The target is a DUF2845 domain-containing protein from Gammaproteobacteria, or possibly one domain of it. Its site combines a helix, which presents a phenylalanine among charged side chains, with neighbouring strands and loops.

Target sequence: MKSLAWQLVLVSLFAAPSIAAADTFRCGSQLVSSGDRSFEVERKCGPPTHRTPIGYTLGPNDRREFVLEEWVYGPSNGMLSILTFEANRLIRVETRRAQ

Starting minibinder, 73 residues: DELLKFPLKYIQKRIKEAEEDLEVYTKELKKREKSGNYPKESKDWIREQIEAIKRQLKILYAKEKIVIELLNQ

The predicted pose of the binder on its target:
């Protein structure tokens, strides 16, 4: 039987997390990225087409703690950009075809 | 108790972040109010964010107090 050392190495390699690249959003000549404050995104990119509250992270006793909000930009070249904010910090950018 | 210390450090980090955000969003509101270039909706949205941050801080301060009291048993 092969040593446990090589098995632990293999598990470690497969368990390595993907490097989470900072999400970015380009709006014209402006660039915003993960961690940017919501008002800074609005100043750079203008108001979104739509803002939607999507929930909260909950604290003890189900009290509201961190607001989650979704912004939609576009369509631009047939694509929608969907920005998610947690406690007013950009945490995710995703792209979806408008139709 | 080391288990209680980990949640306390996290709570204190979120408190500091929320306190900084409260200051920054309050300054942004003042700028929008003076500018005249922002519609009412834009200013109202910032006010809503400020109120959300204040509610968040009340919860975080309450959590911090509880955890500190438990650590002092």
């Amino acid at each position: 039987m092969k040593s446990l050392a090589w098995q632990l190495v293999l598990v470690s390699l497969f368990a390595a997390p993907s490097i989470a690249a900072a999400d970015t959003f380009r709006c014209g000549s402006q660039l915003v990225s993960s961690g940017d404050r919501s008002f800074e995104v609005e100043r750079k990119c203008g108001p979104p087409t739509h803002r939607t509250p999507i929930g909260y992270t909950l604290g003890p006793n189900d009290r509201r703690e961190f607001v989650l909000e979704e912004w939609v930009y576009g369509p631009s070249n047939g694509m929608l950009s969907i920005l998610t904010f947690e406690a007013n910090r950009l945490i995710r950018v995703e792209t979806r075809r408008a139709q | 108790d080391e288990l209680l210390k980990f949640p306390l450090k996290y709570i204190q980090k979120r408190i500091k972040e929320a306190e900084e955000d409260l200051e920054v969003y309050t300054k942004e509101l003042k700028k929008r109010e003076k500018s005249g270039n922002y519609p009412k909706e834009s200013k109202d949205w910032i006010r809503e964010q400020i109120e959300a941050i204040k509610r968040q801080l009340k919860i975080l301060y309450a959590k911090e107090k509880i955890v500190i009291e438990l650590l002092n048993q």

The binder meets this surface with two helices. From the first, Arg14, Asp21, Glu28 and Arg32 pair with opposite charges, while Val24 and Tyr25 lie against target Arg37 and Phe39. The second contributes Trp45, Gln49, Gln56, Ile59 and Lys63. All structures and outcomes here are computed predictions, plausible but unverified by experiment. Each step makes its swaps in the parent sequence, meaning the best design so far.

Y25M with I59R, applied to the starting binder, yields a looser predicted binder. The ring of Tyr25 rests against target Arg37, Phe39 and Asn88, and the residue hydrogen-bonds to Ser38 and the backbone of Ser38 and Asn88. Binder Ile59 touches target Glu65. The variant cannot be placed reliably; losing the ring is a plausible cause, but this step does not separate the swaps.

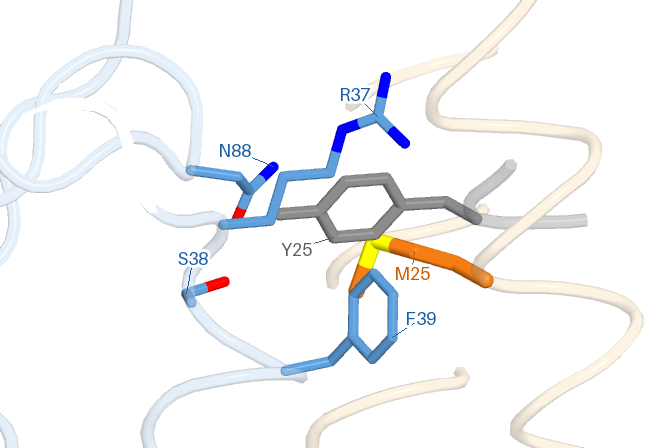
Y25M, with the old side chain in gray, the new one in orange, and target Arg37, Ser38, Phe39 and Asn88 in blue. These views use one predicted model apiece and draw its polar contacts as dashes; the text follows the consensus of the predictions, so the two can differ.

Introduced into the binder, W45A lowers the predicted affinity. Trp45 spreads across target Ser38, Phe39, Arg51 and Trp71 and donates a hydrogen bond to Glu69. A methyl group cannot cover the area of an indole, which probably explains why no dependable complex emerges.

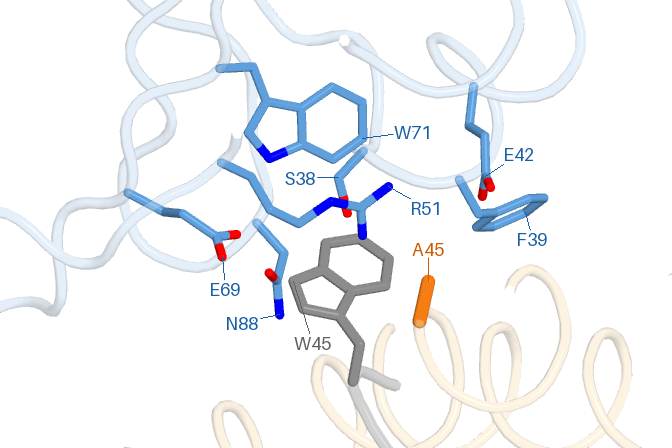
W45A among target Ser38, Phe39, Arg51, Glu69 and Trp71.

Against the target, the form carrying R32L and L60K is predicted to perform worse than the parent sequence. Leucine cannot keep the salt bridge from Arg32 to target Glu42, whereas binder Leu60 has no regular partner to lose. That points tentatively to position 32, though the variant's placement is uncertain.

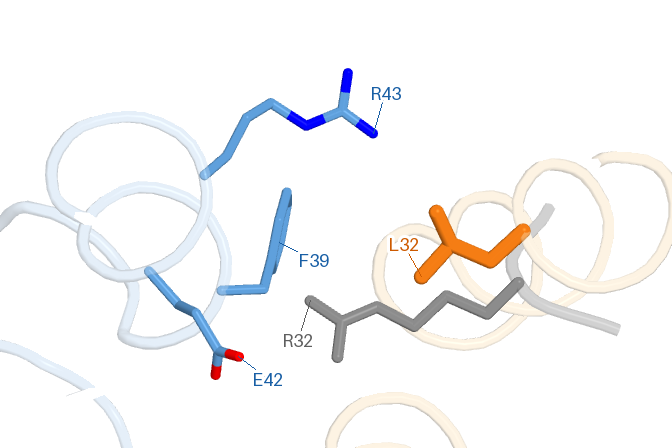
R32L beside target Phe39, Glu42 and Arg43.

The Y25R variant is expected to bind far less tightly than the parent sequence. It has no well-defined binding mode, but the swap would replace a snug aromatic ring with a flexible cation right beside target Arg37. Repulsion may therefore compound the loss of packing.

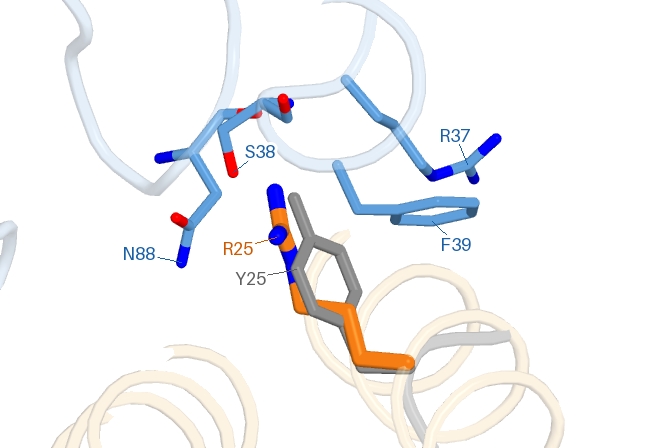
Y25R laid onto the earlier design's pose, with target Arg37, Ser38, Phe39 and Asn88.

D21P together with Y38F yields a much looser binder in the model. Asp21 bridges target Arg37 and Arg89, while Tyr38, in a binder loop, makes no lasting contact. Proline removes the charge and tends to break a helix, and either effect could account for the lack of a convincing pose.

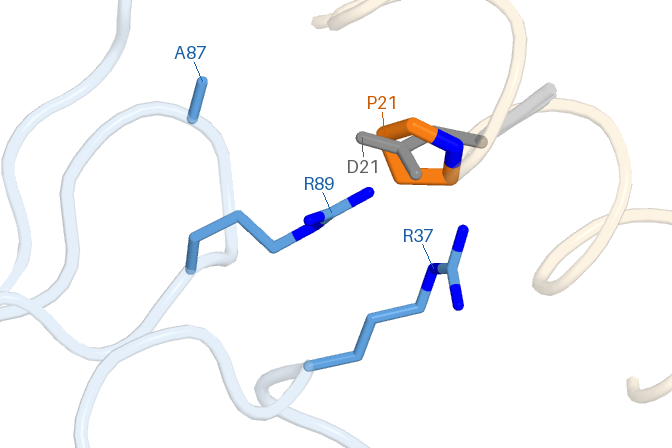
D21P superposed on the earlier design's pose, near target Arg37, Ala87 and Arg89.

On its own, D21T compromises the computed affinity. The complex is again poorly defined, this time without a proline. The likely reading is that the carboxylate itself matters, since a neutral threonine cannot balance target Arg37 and Arg89, although its branched side chain also suits helices poorly.

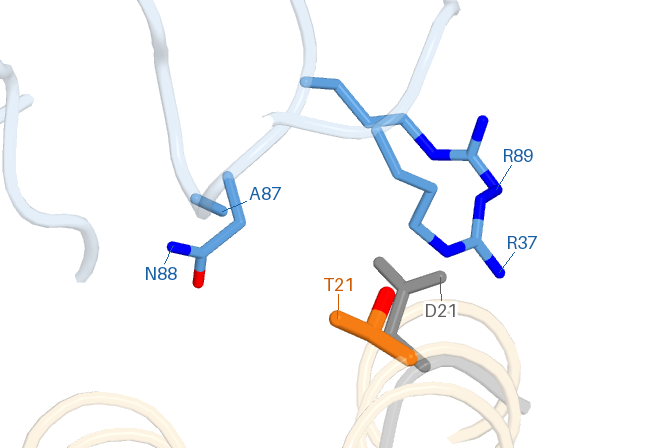
D21T with target Arg37, Ala87, Asn88 and Arg89.

With E20Q and R32I, the binder is predicted to fare far worse than the parent sequence. Glu20 only grazes target Arg37, and Arg32 pairs with target Glu42. Both swaps neutralise a charge that faces an opposite one, so both may contribute; there is no trustworthy structure to decide between them.

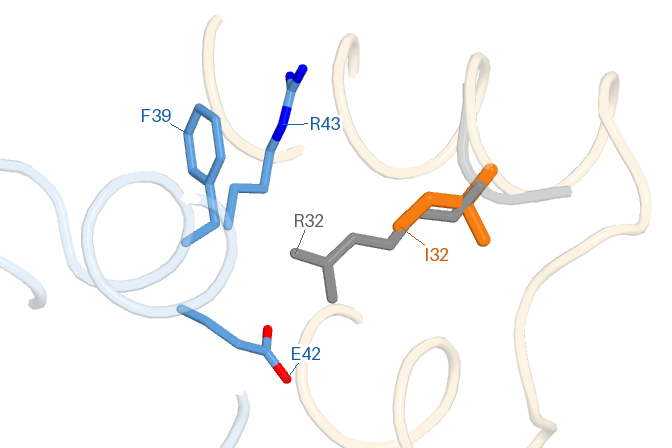
R32I overlaid on the earlier design's pose, beside target Phe39, Glu42 and Arg43.

The variant combining D21A and R32K binds far less tightly in the model. Alanine gives up the pairing with target Arg37 and Arg89. Lysine stays positive, but is shorter than arginine and may reach target Glu42 less well. With the docking unresolved, neither cost can be singled out.

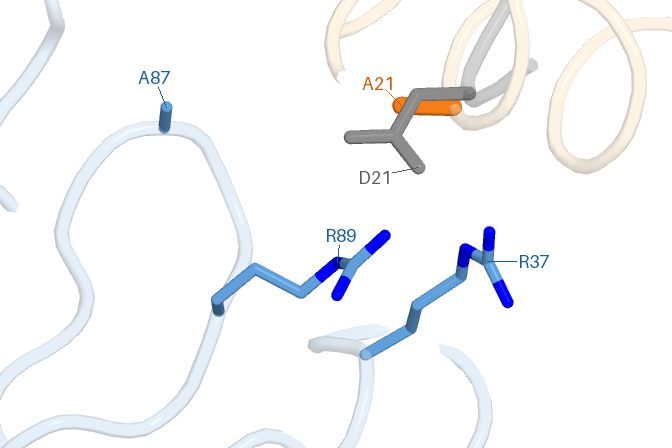
D21A laid onto the earlier design's pose, with target Arg37, Ala87 and Arg89.

Applying R32Q and I46A yields a far looser predicted binder. Glutamine cannot form a salt bridge with target Glu42. Binder Ile46 only brushes target Phe39, but trimming it might also loosen the packing between the binder's helices. That remains conjecture, as the variant finds no clear position on the target.

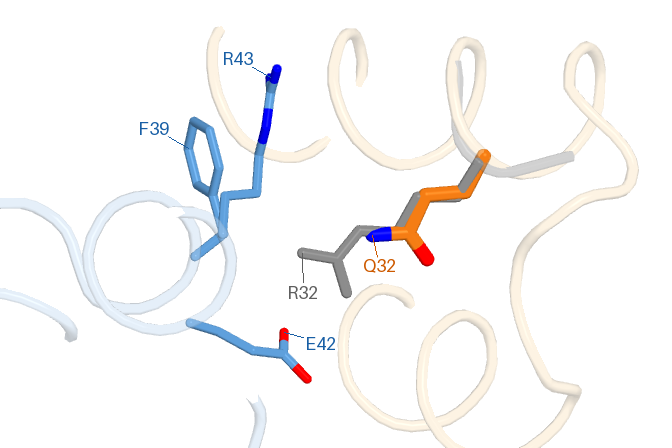
R32Q superposed on the earlier design's pose, near target Phe39, Glu42 and Arg43.

W45D gives a predicted affinity that is reduced. As with alanine, the broad contact running from target Phe39 to Trp71 cannot be kept, and the binder's placement becomes doubtful. An aspartate might in principle pair with target Arg51, but charge appears to be no substitute for the ring.

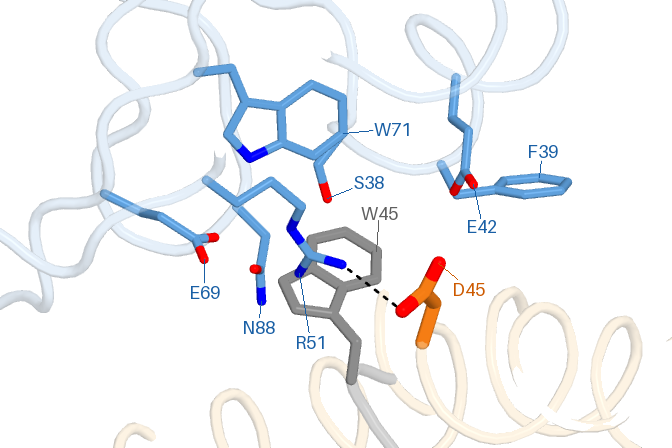
W45D among target Phe39, Glu42, Arg51, Glu69 and Trp71.

The E17M form is predicted to perform better than the parent sequence. Neither glutamate nor methionine here touches the target consistently, so direct contacts do not explain the result. Elsewhere, binder Trp45 gains packing against target Glu42, which may reflect a subtle shift or a steadier first helix. E17M is carried forward.

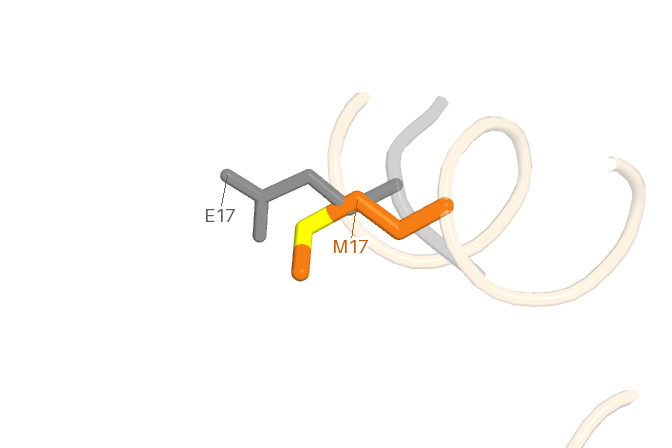
E17M, with no target residue close enough to be drawn.

The variant with Y25V and Q49N is expected to bind less tightly than this new parent sequence. Val25 still reaches target Phe39, but loses Arg37, Asn88 and the hydrogen bonding to Ser38. Binder residue 49 trades packing against target Asn88 for a hydrogen bond to it, and binder Gln56 gains one to the backbone of target Glu65. These gains apparently fail to repay the loss of the tyrosine.

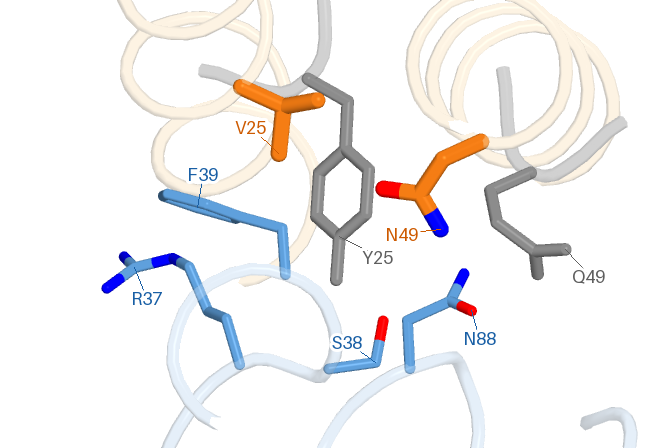
Y25V and Q49N with target Arg37, Ser38, Phe39 and Asn88.

R32H plus W45Q yields a much looser modelled binder. Histidine is short and mostly neutral, a poor partner for target Glu42, and glutamine lacks the flat face that Trp45 lays on Phe39, Glu42 and their neighbours. No credible pose results, perhaps because adjacent holds on the same target helix go together.

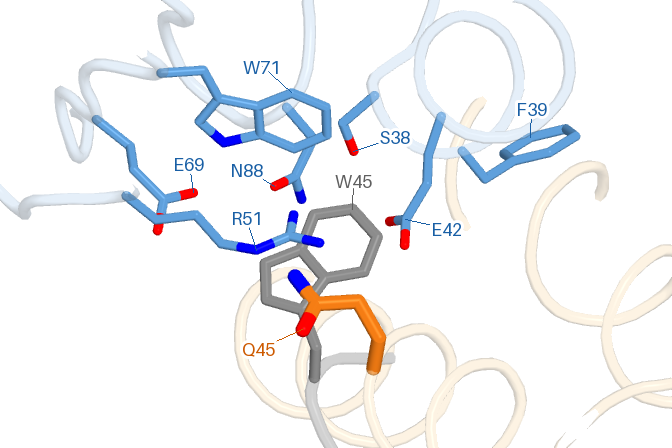
W45Q among target Ser38, Phe39, Glu42, Arg51 and Trp71.

With K63R, the predicted affinity is essentially conserved. The arginine keeps the salt bridge that lysine makes with target Glu65 and also leans on target Pro60. The added contact brings no evident benefit, suggesting that either cation serves, and the parent sequence keeps its lysine.

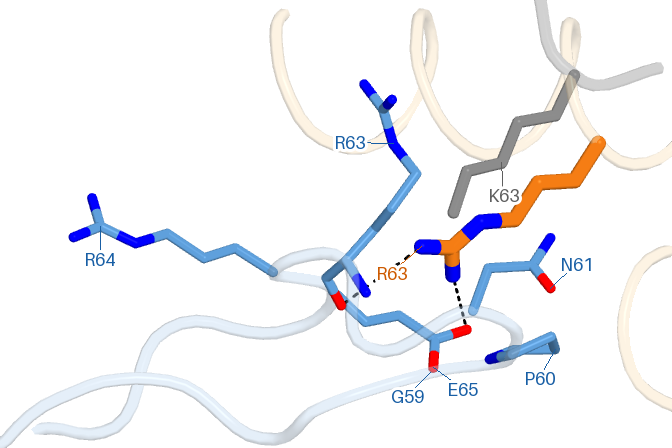
K63R beside the target stretch that includes Pro60, Arg63 and Glu65.

The form with V24A and I59R outperforms the parent sequence in the prediction. Ala24 still touches target Arg37 and Phe39, so valine's bulk seems dispensable. Ile59 has no persistent contact by this stage, whereas Arg59 hydrogen-bonds to the backbone of target Glu65; binder Gln49 meanwhile loses its packing against target Asn88. Both swaps are kept, and neither can take sole credit. The result also suggests that Y25M was the liability in the first step.

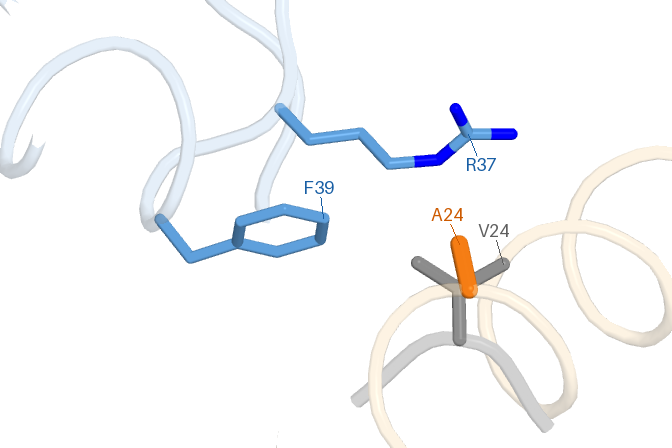
V24A against target Arg37 and Phe39.

The variant bearing P7E and Y10R is predicted to bind more tightly than the parent sequence. Tyr10 lies on target Phe66, whereas Arg10 contacts Pro60 and forms a salt bridge with Glu65. Glu7 also reaches target Pro60, where Pro7 has no stable contact, though it sits near the like charge of Glu65. The new ion pair may help, as may removing a proline from the helix. Both swaps join the parent sequence.

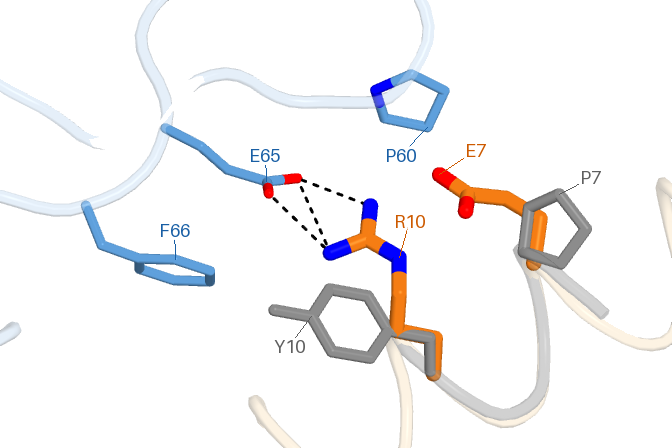
Y10R and P7E with target Pro60, Glu65 and Phe66.

Y25F with K63R yields a binder computed to be about equivalent to the parent sequence. Phe25 keeps the packing against target Arg37, Phe39 and Asn88 while giving up the hydrogen bonds, which suggests that the ring matters more than the hydroxyl. This time binder Arg63 loses the bridge to target Glu65 and lies near the target's own Arg63. Neither swap is retained.

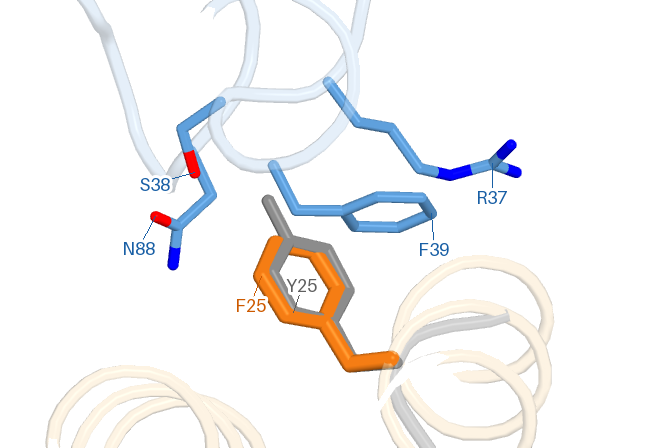
Y25F against target Arg37, Ser38, Phe39 and Asn88.

Introduced together, R10N and R59K severely compromise the predicted affinity. Asn10 no longer reaches target Pro60 or Glu65, and Lys59 loses what has become only a glancing contact between Arg59 and Glu65. Binder Glu7 is no longer close to that glutamate either, but any relief is insufficient. Position 10 gives up more and is the likelier cause, though it is not tested alone.

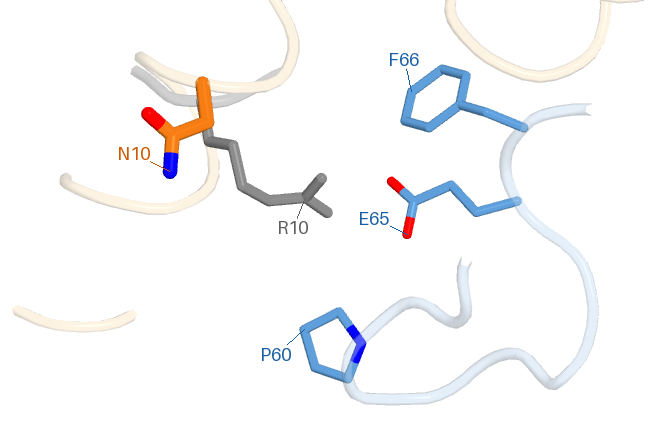
R10N near target Pro60, Glu65 and Phe66.

The best design overall carries P7E, Y10R, E17M, V24A and I59R. It is predicted to bind far better than the starting design, and its interface is modelled with confidence.

Final sequence: DELLKFELKRIQKRIKMAEEDLEAYTKELKKREKSGNYPKESKDWIREQIEAIKRQLKRLYAKEKIVIELLNQ

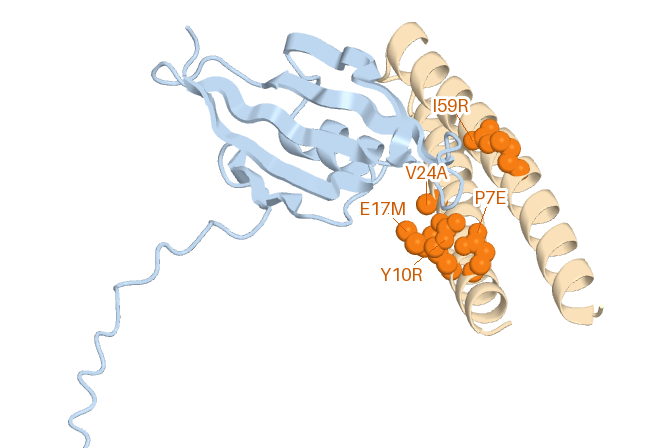
The whole final complex, with the target in pale blue, the binder in pale orange and the side chains that differ from the start as orange spheres.

The predictions favor a binder that sets aromatic side chains around target Phe39. At binder position 45 that means tryptophan, which also covers target Arg51 and Trp71. At position 25 it means tyrosine, with phenylalanine apparently tolerated, while alanine is enough at the neighbouring position 24.

Around this core they favor complementary charges. The clearest case is binder Asp21, facing target Arg37 and Arg89. Arg32 opposite target Glu42 also looks worth keeping, since every variant lacking it fares worse, although it is never changed alone. Binder Arg14 and Glu28 keep their salt bridges to target Glu86 and Arg43, respectively, but are untested. Near target Glu65, the favored arrangement has long, positive side chains: arginines at 10 and 59, each adopted alongside another swap, and lysine or arginine at 63. Glu7 and Met17 belong to the favored design too, the latter for no reason visible in its own contacts.

What the predictions argue against is replacing either core aromatic with a small, flexible or charged residue, neutralising the charges at 10, 21 or 32, or placing a proline in the middle of the first helix.